Nanobody substitutions against a bacterial DUF465 domain-containing protein

The target was a bacterial DUF465 domain-containing protein, possibly a single domain of it, with the sequence: MDFLRPDIQDRLTKENFEFKKLLEEHRAADERLNYLRNKIRLSAKETIEEVELKKAKLRAKERIYHIVEEFKGRGQ

The starting nanobody, numbered sequentially along the chain rather than by an antibody scheme, was: QVQLVESGGGLVQVGGSLRLSCVVSGSIFFFSAVGWYRQAPGKRREMVADIGVFGATNYAGSVKGRFTISRDNAKKTSYLQMNNVKPEDTGVYYCRLTMLRQYWGQGTQVTVSS

All structures and binding outcomes below are computed predictions, with no measured affinities behind them.

The first design combined Ala33→Asp in CDR1 with Arg101→Tyr in CDR3. Ala33 had rested against target Lys21 and hydrogen-bonded through the backbone to target Glu25, while Arg101 had formed a salt bridge with target Glu52. This variant was predicted to bind far less strongly than the starting baseline, and it could not be placed reliably. Asp33 may have brought a negative charge too near Glu25, and tyrosine could not replace the ion pair, but their effects were not separated.

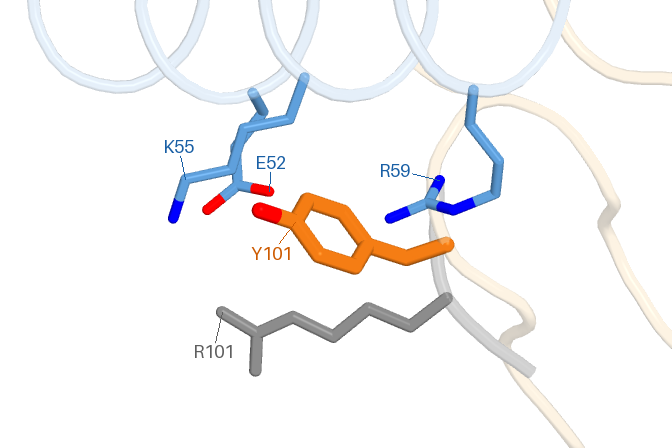
Arg101→Tyr near target Glu52, Lys55 and Arg59, with the variant laid onto the earlier pose (old side chain gray, new one orange, target residues blue). Here and below, any dashes link polar atoms that lie close in one sampled model; the text follows the consensus of the predictions, so the two can differ.

Met99→Phe changed a CDR3 residue that lay against target Glu25, Ala29 and Ala56 and made a backbone hydrogen bond to target Arg59. The binder with this substitution underperformed the baseline in the prediction. No dependable pose emerged, so contacts could not explain the loss, though a rigid ring is generally harder to accommodate than flexible methionine.

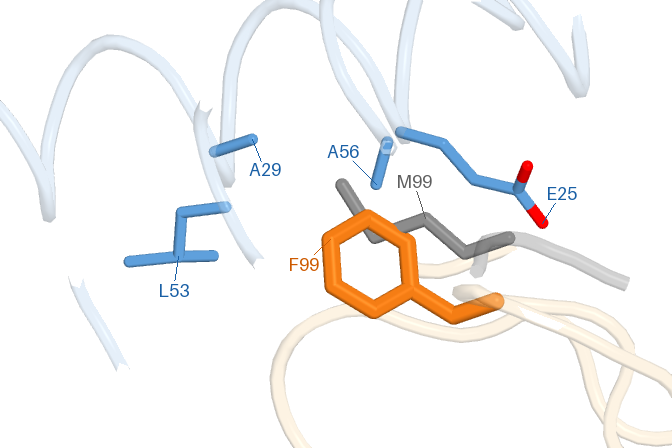
Met99→Phe among target Glu25, Ala29, Leu53 and Ala56.

The next design paired Met99→Phe with Phe54→Tyr in CDR2, where Phe54 had touched target Glu24 and formed a backbone hydrogen bond with it. With both introduced, the binder was expected to bind about as before, and the baseline was unchanged. Tyr54 kept those contacts and added target Ala28, while Phe99 gained target Leu53 but lacked the bond to Arg59. Tyrosine thus seemed to offset the cost of Phe99 alone.

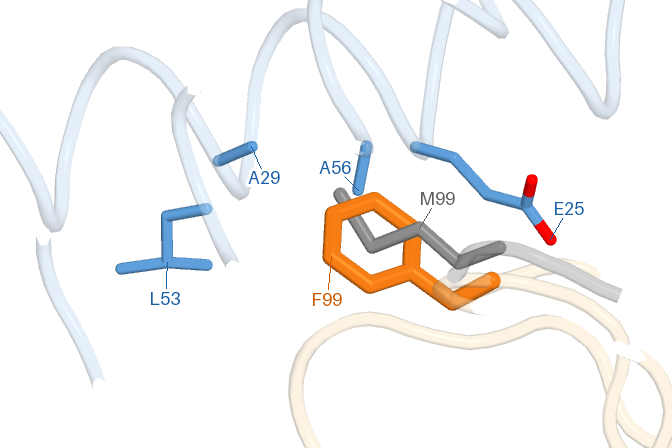
Met99→Phe with target Glu25, Ala29, Leu53 and Ala56.

Met99→Gln put an amide in place of the methionine lying over target Glu25, Ala29 and Ala56. In the model, the resulting binder bound much worse than the baseline and had no well-defined position. Glutamine is similar in length to methionine, so the likelier problem was a polar group on a patch whose alanine side chains offered no hydrogen-bond partners.

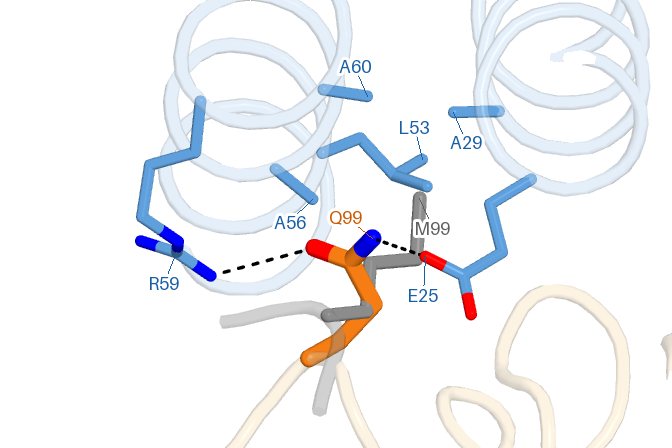
Met99→Gln near target Glu25, Ala29, Leu53, Ala56, Arg59 and Ala60.

Thr98→Val altered the neighboring CDR3 residue, which had hydrogen-bonded to target Glu25. The variant was predicted to bind far less strongly, and its placement was uncertain. Valine has nearly the shape of threonine but carries a methyl in place of the hydroxyl, which suggested that a polar group mattered beside this carboxylate.

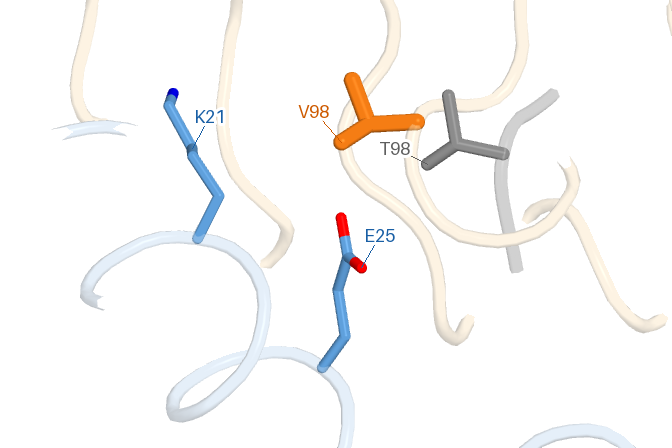
Thr98→Val beside target Lys21 and Glu25.

Val53→Ile in CDR2 was tried with Leu100→Ala in CDR3. Val53 had contacted target Glu24 and Glu25, with a backbone hydrogen bond to Glu24. Leu100 had covered target Glu52 and Ala56, with a backbone hydrogen bond to Arg59. The binder with this pair fell far short of the baseline in predicted binding and yielded no trustworthy complex. Shortening the leucine presumably removed nonpolar contact, and isoleucine may have crowded CDR2, but neither was tested alone.

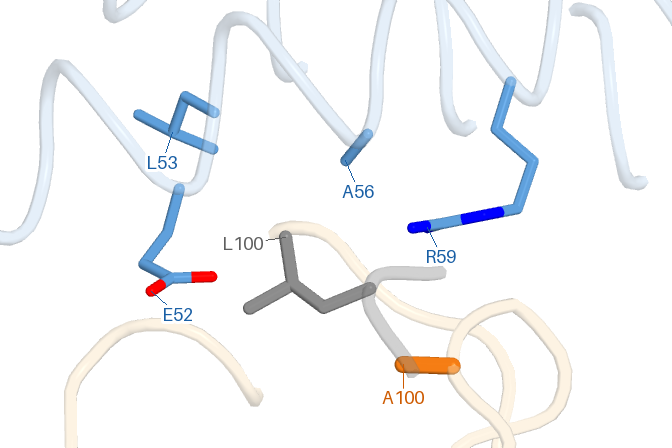
Leu100→Ala near target Glu52, Leu53, Ala56 and Arg59, with the variant laid onto the earlier pose.

Ser32→Lys lengthened a CDR1 residue that only grazed target Glu25. Once lysine was introduced, the binder was expected to hold the target far more loosely, and no reliable pose was found. A positive charge near glutamate can be attractive, but this position may have lacked the room or the direction for a long side chain to use it.

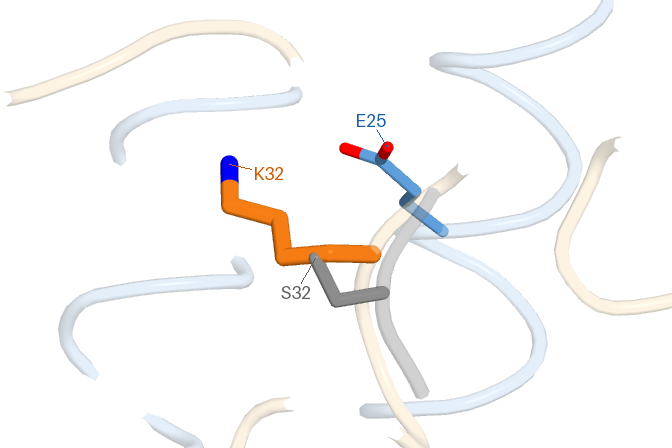
Ser32→Lys beside target Glu25.

Ala56→Ser added a hydroxyl to a CDR2 residue of the binder that sat against target Lys20. With serine in place, the modelled binder bound better, and it became the baseline. Ser56 kept the Lys20 contact and formed a hydrogen bond to target Glu24, although the binder's Met99 lost its backbone bond to Arg59. The gain probably came from giving the carboxylate a donor with very little added bulk.

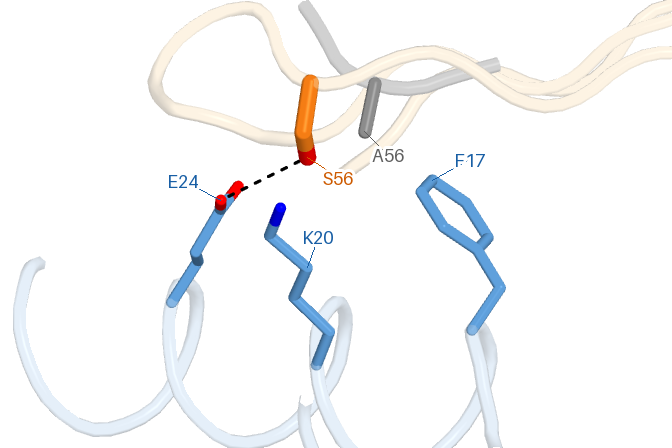
Ala56→Ser with target Phe17, Lys20 and Glu24.

Asp50→Asn neutralized a CDR2 residue that, in this baseline, touched target Phe17 and formed a salt bridge with target Lys21. The variant was predicted to bind less strongly and was set aside. Asn50 kept Phe17 but lost the ion pair. Elsewhere Thr98 regained its bond to Glu25, while Phe54 lost target Ala28 and Leu100 lost target Glu52 and Ala56. Since the two side chains are nearly the same size, the missing charge was the likely cause.

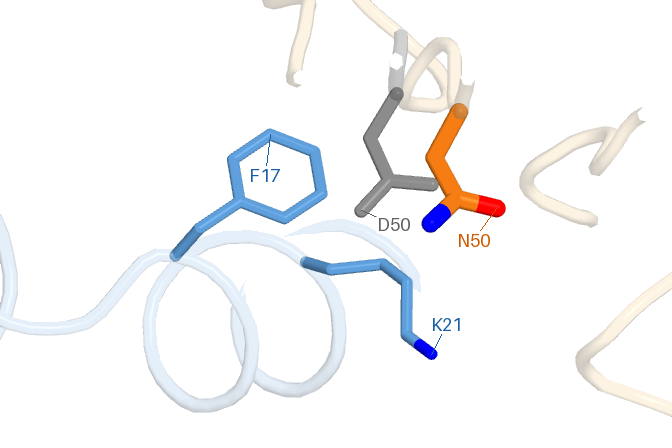
Asp50→Asn beside target Phe17 and Lys21.

Ser32→Trp placed a large ring system where serine had only brushed target Glu25. The binder with tryptophan was computed to underperform the baseline by a wide margin and could not be positioned with confidence. Taken with the lysine result, this suggested that the light contact at position 32 did not mean there was space to fill.

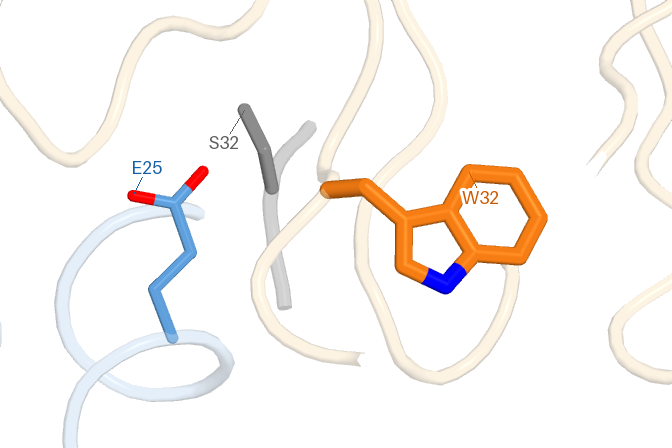
Ser32→Trp beside target Glu25.

Phe54→Tyr and Met99→Phe were then combined on the Ser56 baseline. Here Phe54 touched target Glu24 and Ala28 and had its backbone bond to Glu24, while Met99 touched target Glu25 and Ala56. With the pair introduced, the binder was expected to bind more tightly, and both were carried forward. Tyr54 kept only the Glu24 contacts, and Phe99 lay on target Glu52, Leu53 and Ala56. The ring may have covered this partly nonpolar patch better, but neither substitution could be credited alone. The same pair had been neutral earlier, so its benefit apparently depended on Ser56.

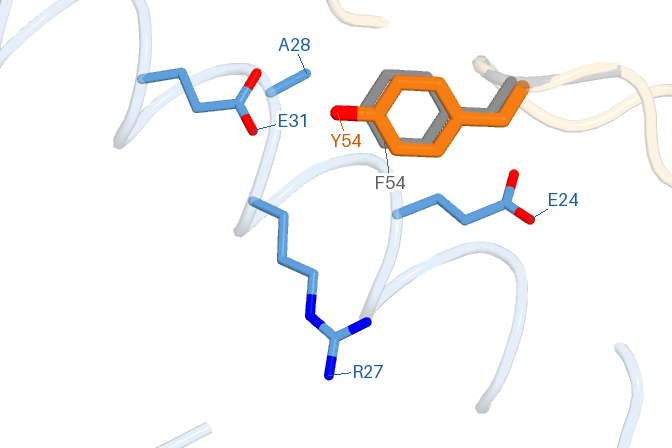
Phe54→Tyr near target Glu24, Arg27, Ala28 and Glu31.

The following design carried Phe31→Tyr in CDR1 and Val53→Pro in CDR2. Phe31 had rested on target Ala28, Arg32 and Leu53, and Val53 on Glu24 and Glu25, with its backbone bond to Glu24. With these in place, predicted binding was about the same, and the baseline stayed. Tyr31 added target Ala29 and a hydrogen bond to target Glu49, which the binder's Ser27 also reached. Pro53 gained Ala28 but lost the backbone bond. Arg101 recovered its salt bridge, while Ser56 lost target Phe17 and Phe99 lost Leu53, so gains and losses may have cancelled.

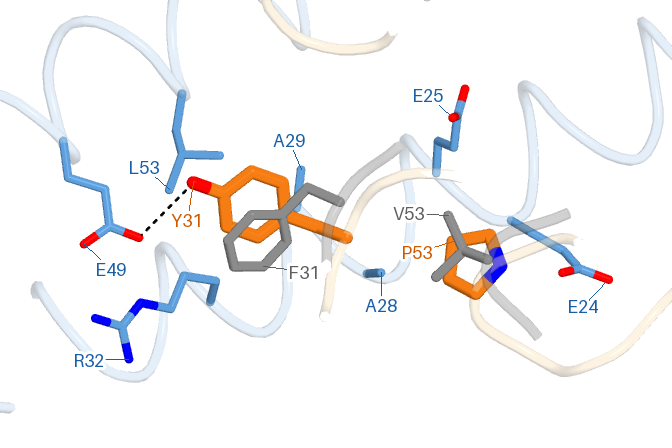
Phe31→Tyr and Val53→Pro with target Glu24, Glu25, Ala28, Arg32, Glu49 and Leu53.

Val53→Pro was next made alone, again replacing the valine that contacted target Glu24 and Glu25. This variant was predicted to bind less strongly than the baseline. Pro53 again reached Ala28, and the same Ser56 and Phe99 contacts disappeared. Proline has no backbone NH to donate, which probably explained the lost bond to Glu24. The comparison implied that Tyr31 had been compensating in the preceding design.

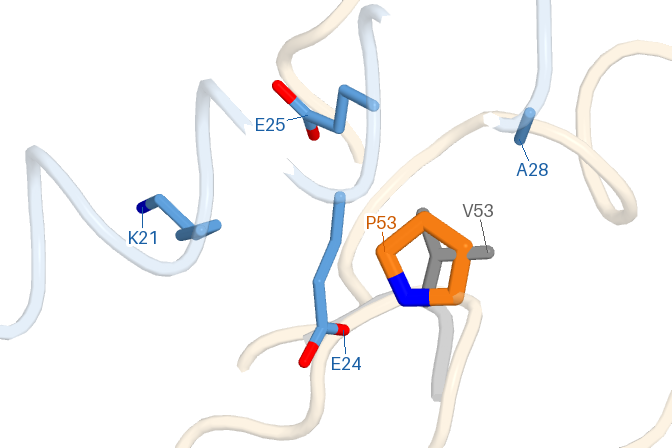
Val53→Pro near target Lys21, Glu24, Glu25 and Ala28.

Phe31→Tyr and Val53→Pro were then joined by Gly52→Ala in CDR2. Phe31 and Val53 had the contacts described above, and Gly52 made only marginal contact with target Phe17 and Glu24. The binder with all three outperformed the baseline in the prediction and replaced it. Ala52 fitted against target Lys21 and Glu24, the binder's Gly55 gained a backbone hydrogen bond to Glu24, and Tyr31 and Ser27 again bonded to Glu49. Ser56, Phe99 and Leu100 each lost a contact. Because the other two substitutions had been neutral together, Ala52 made the difference in this setting, perhaps by filling a small gap and steadying the loop.

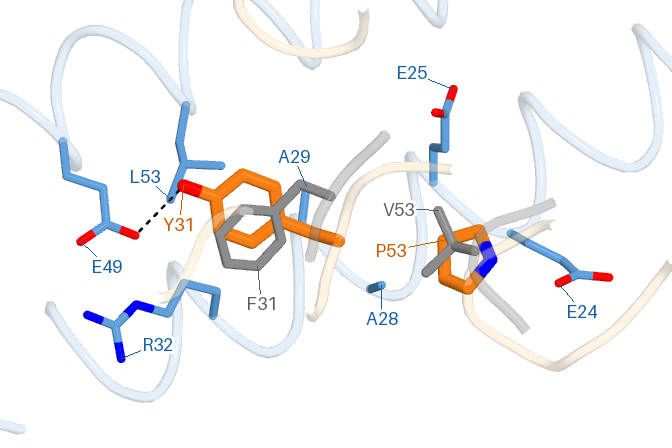
Phe31→Tyr and Val53→Pro with target Glu24, Glu25, Ala28, Ala29, Arg32, Glu49 and Leu53.

Ser32→Lys was repeated on this baseline, where serine still only skimmed target Glu25. Once it was introduced, the binder was expected to bind more loosely, and serine was retained. Lys32 merely grazed target Glu25 and Ala56 and made no salt bridge. Tyr31 gained Ala56 but lost Arg32 and its bond to Glu49, while Phe99 exchanged Glu25 for target Arg63. The long side chain appeared to displace useful neighbors without adding anything itself.

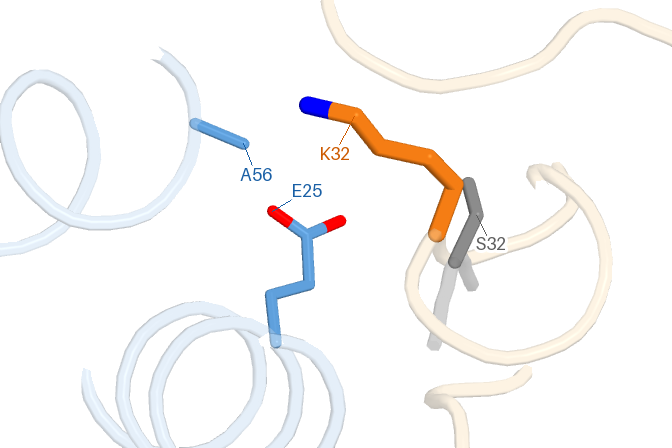
Ser32→Lys near target Glu25 and Ala56.

Ser27→Lys in CDR1 was combined with Tyr54→His and Ser56→Asp in CDR2. Ser27 had hydrogen-bonded to target Glu49, and Ser56 had touched Lys20 and bonded to Glu24. In this baseline Tyr54 lay along target Glu24, Arg27 and Ala28, with hydrogen bonds to Glu31 and the Ala28 backbone as well as its backbone bond to Glu24. With the three in place, modelled binding was far worse and no credible pose remained. Asp56 may have repelled Glu24, and histidine may have been too short to reach Glu31, but no single cause could be assigned.

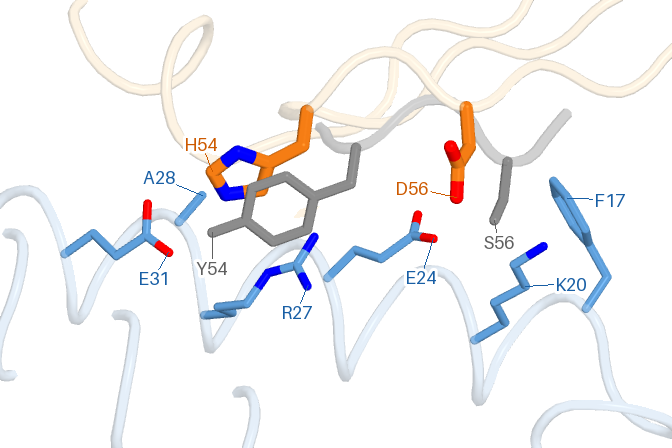
Tyr54→His and Ser56→Asp near target Phe17, Lys20, Glu24, Arg27, Ala28 and Glu31.

Tyr54→Trp enlarged the ring that spanned target Glu24, Arg27 and Ala28 and hydrogen-bonded to Glu31. The variant was predicted to bind far less strongly. Trp54 touched Glu24, Arg27 and Glu31 but lost Ala28 and all of the tyrosine's hydrogen bonds. The site seemed to suit a six-membered ring, ideally tipped with a hydroxyl, better than extra aromatic surface.

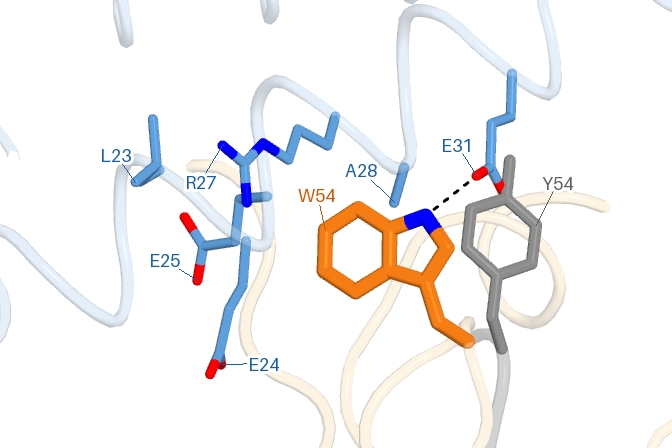
Tyr54→Trp near target Glu24, Arg27, Ala28 and Glu31, with the earlier binder laid onto the new pose.

The best design overall carried Phe31→Tyr, Gly52→Ala, Val53→Pro, Phe54→Tyr, Ala56→Ser and Met99→Phe. It had a confidently modelled interface and was predicted to bind far better than the starting nanobody. Its sequence was: QVQLVESGGGLVQVGGSLRLSCVVSGSIFFYSAVGWYRQAPGKRREMVADIAPYGSTNYAGSVKGRFTISRDNAKKTSYLQMNNVKPEDTGVYYCRLTFLRQYWGQGTQVTVSS

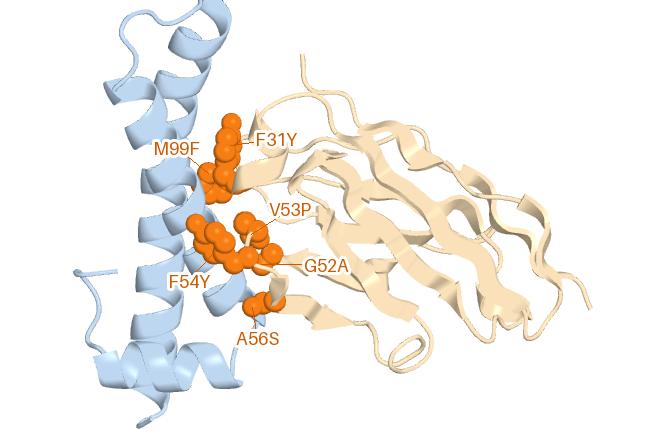
The whole final complex, with the target pale blue, the binder pale orange and side chains differing from the start as orange spheres.

The predictions favored a binder that covered the small nonpolar patches on the target's helices and gave hydrogen-bond donors to the surrounding glutamates. Target Glu24 was central, engaging Ser56 and the CDR2 backbone at positions 54 and 55. Tyrosines at binder positions 31 and 54 did both jobs, lying on target Ala28 and bonding to Glu49 and Glu31 respectively, with Ser27 also serving Glu49. Target Lys21 was best met by a negative charge at binder position 50 and small alanines at 33 and 52, while Asp50 and Asn58 covered target Phe17.

In CDR3, the predictions favored nonpolar side chains at 99 and 100 over target Ala29, Leu53 and Ala56, with backbone bonds to Arg59. They also favored threonine over valine at 98, although its bond to Glu25 was absent from the final model. Phe99 and Pro53 each lowered predicted binding alone and were useful only within combinations. The changes to avoid were a long or bulky residue at 32, glutamine at 99, tryptophan at 54 and loss of the charge at 50. Acidic residues at 33 or 56, close to target glutamates, also looked unfavorable, though they were tried only alongside other substitutions.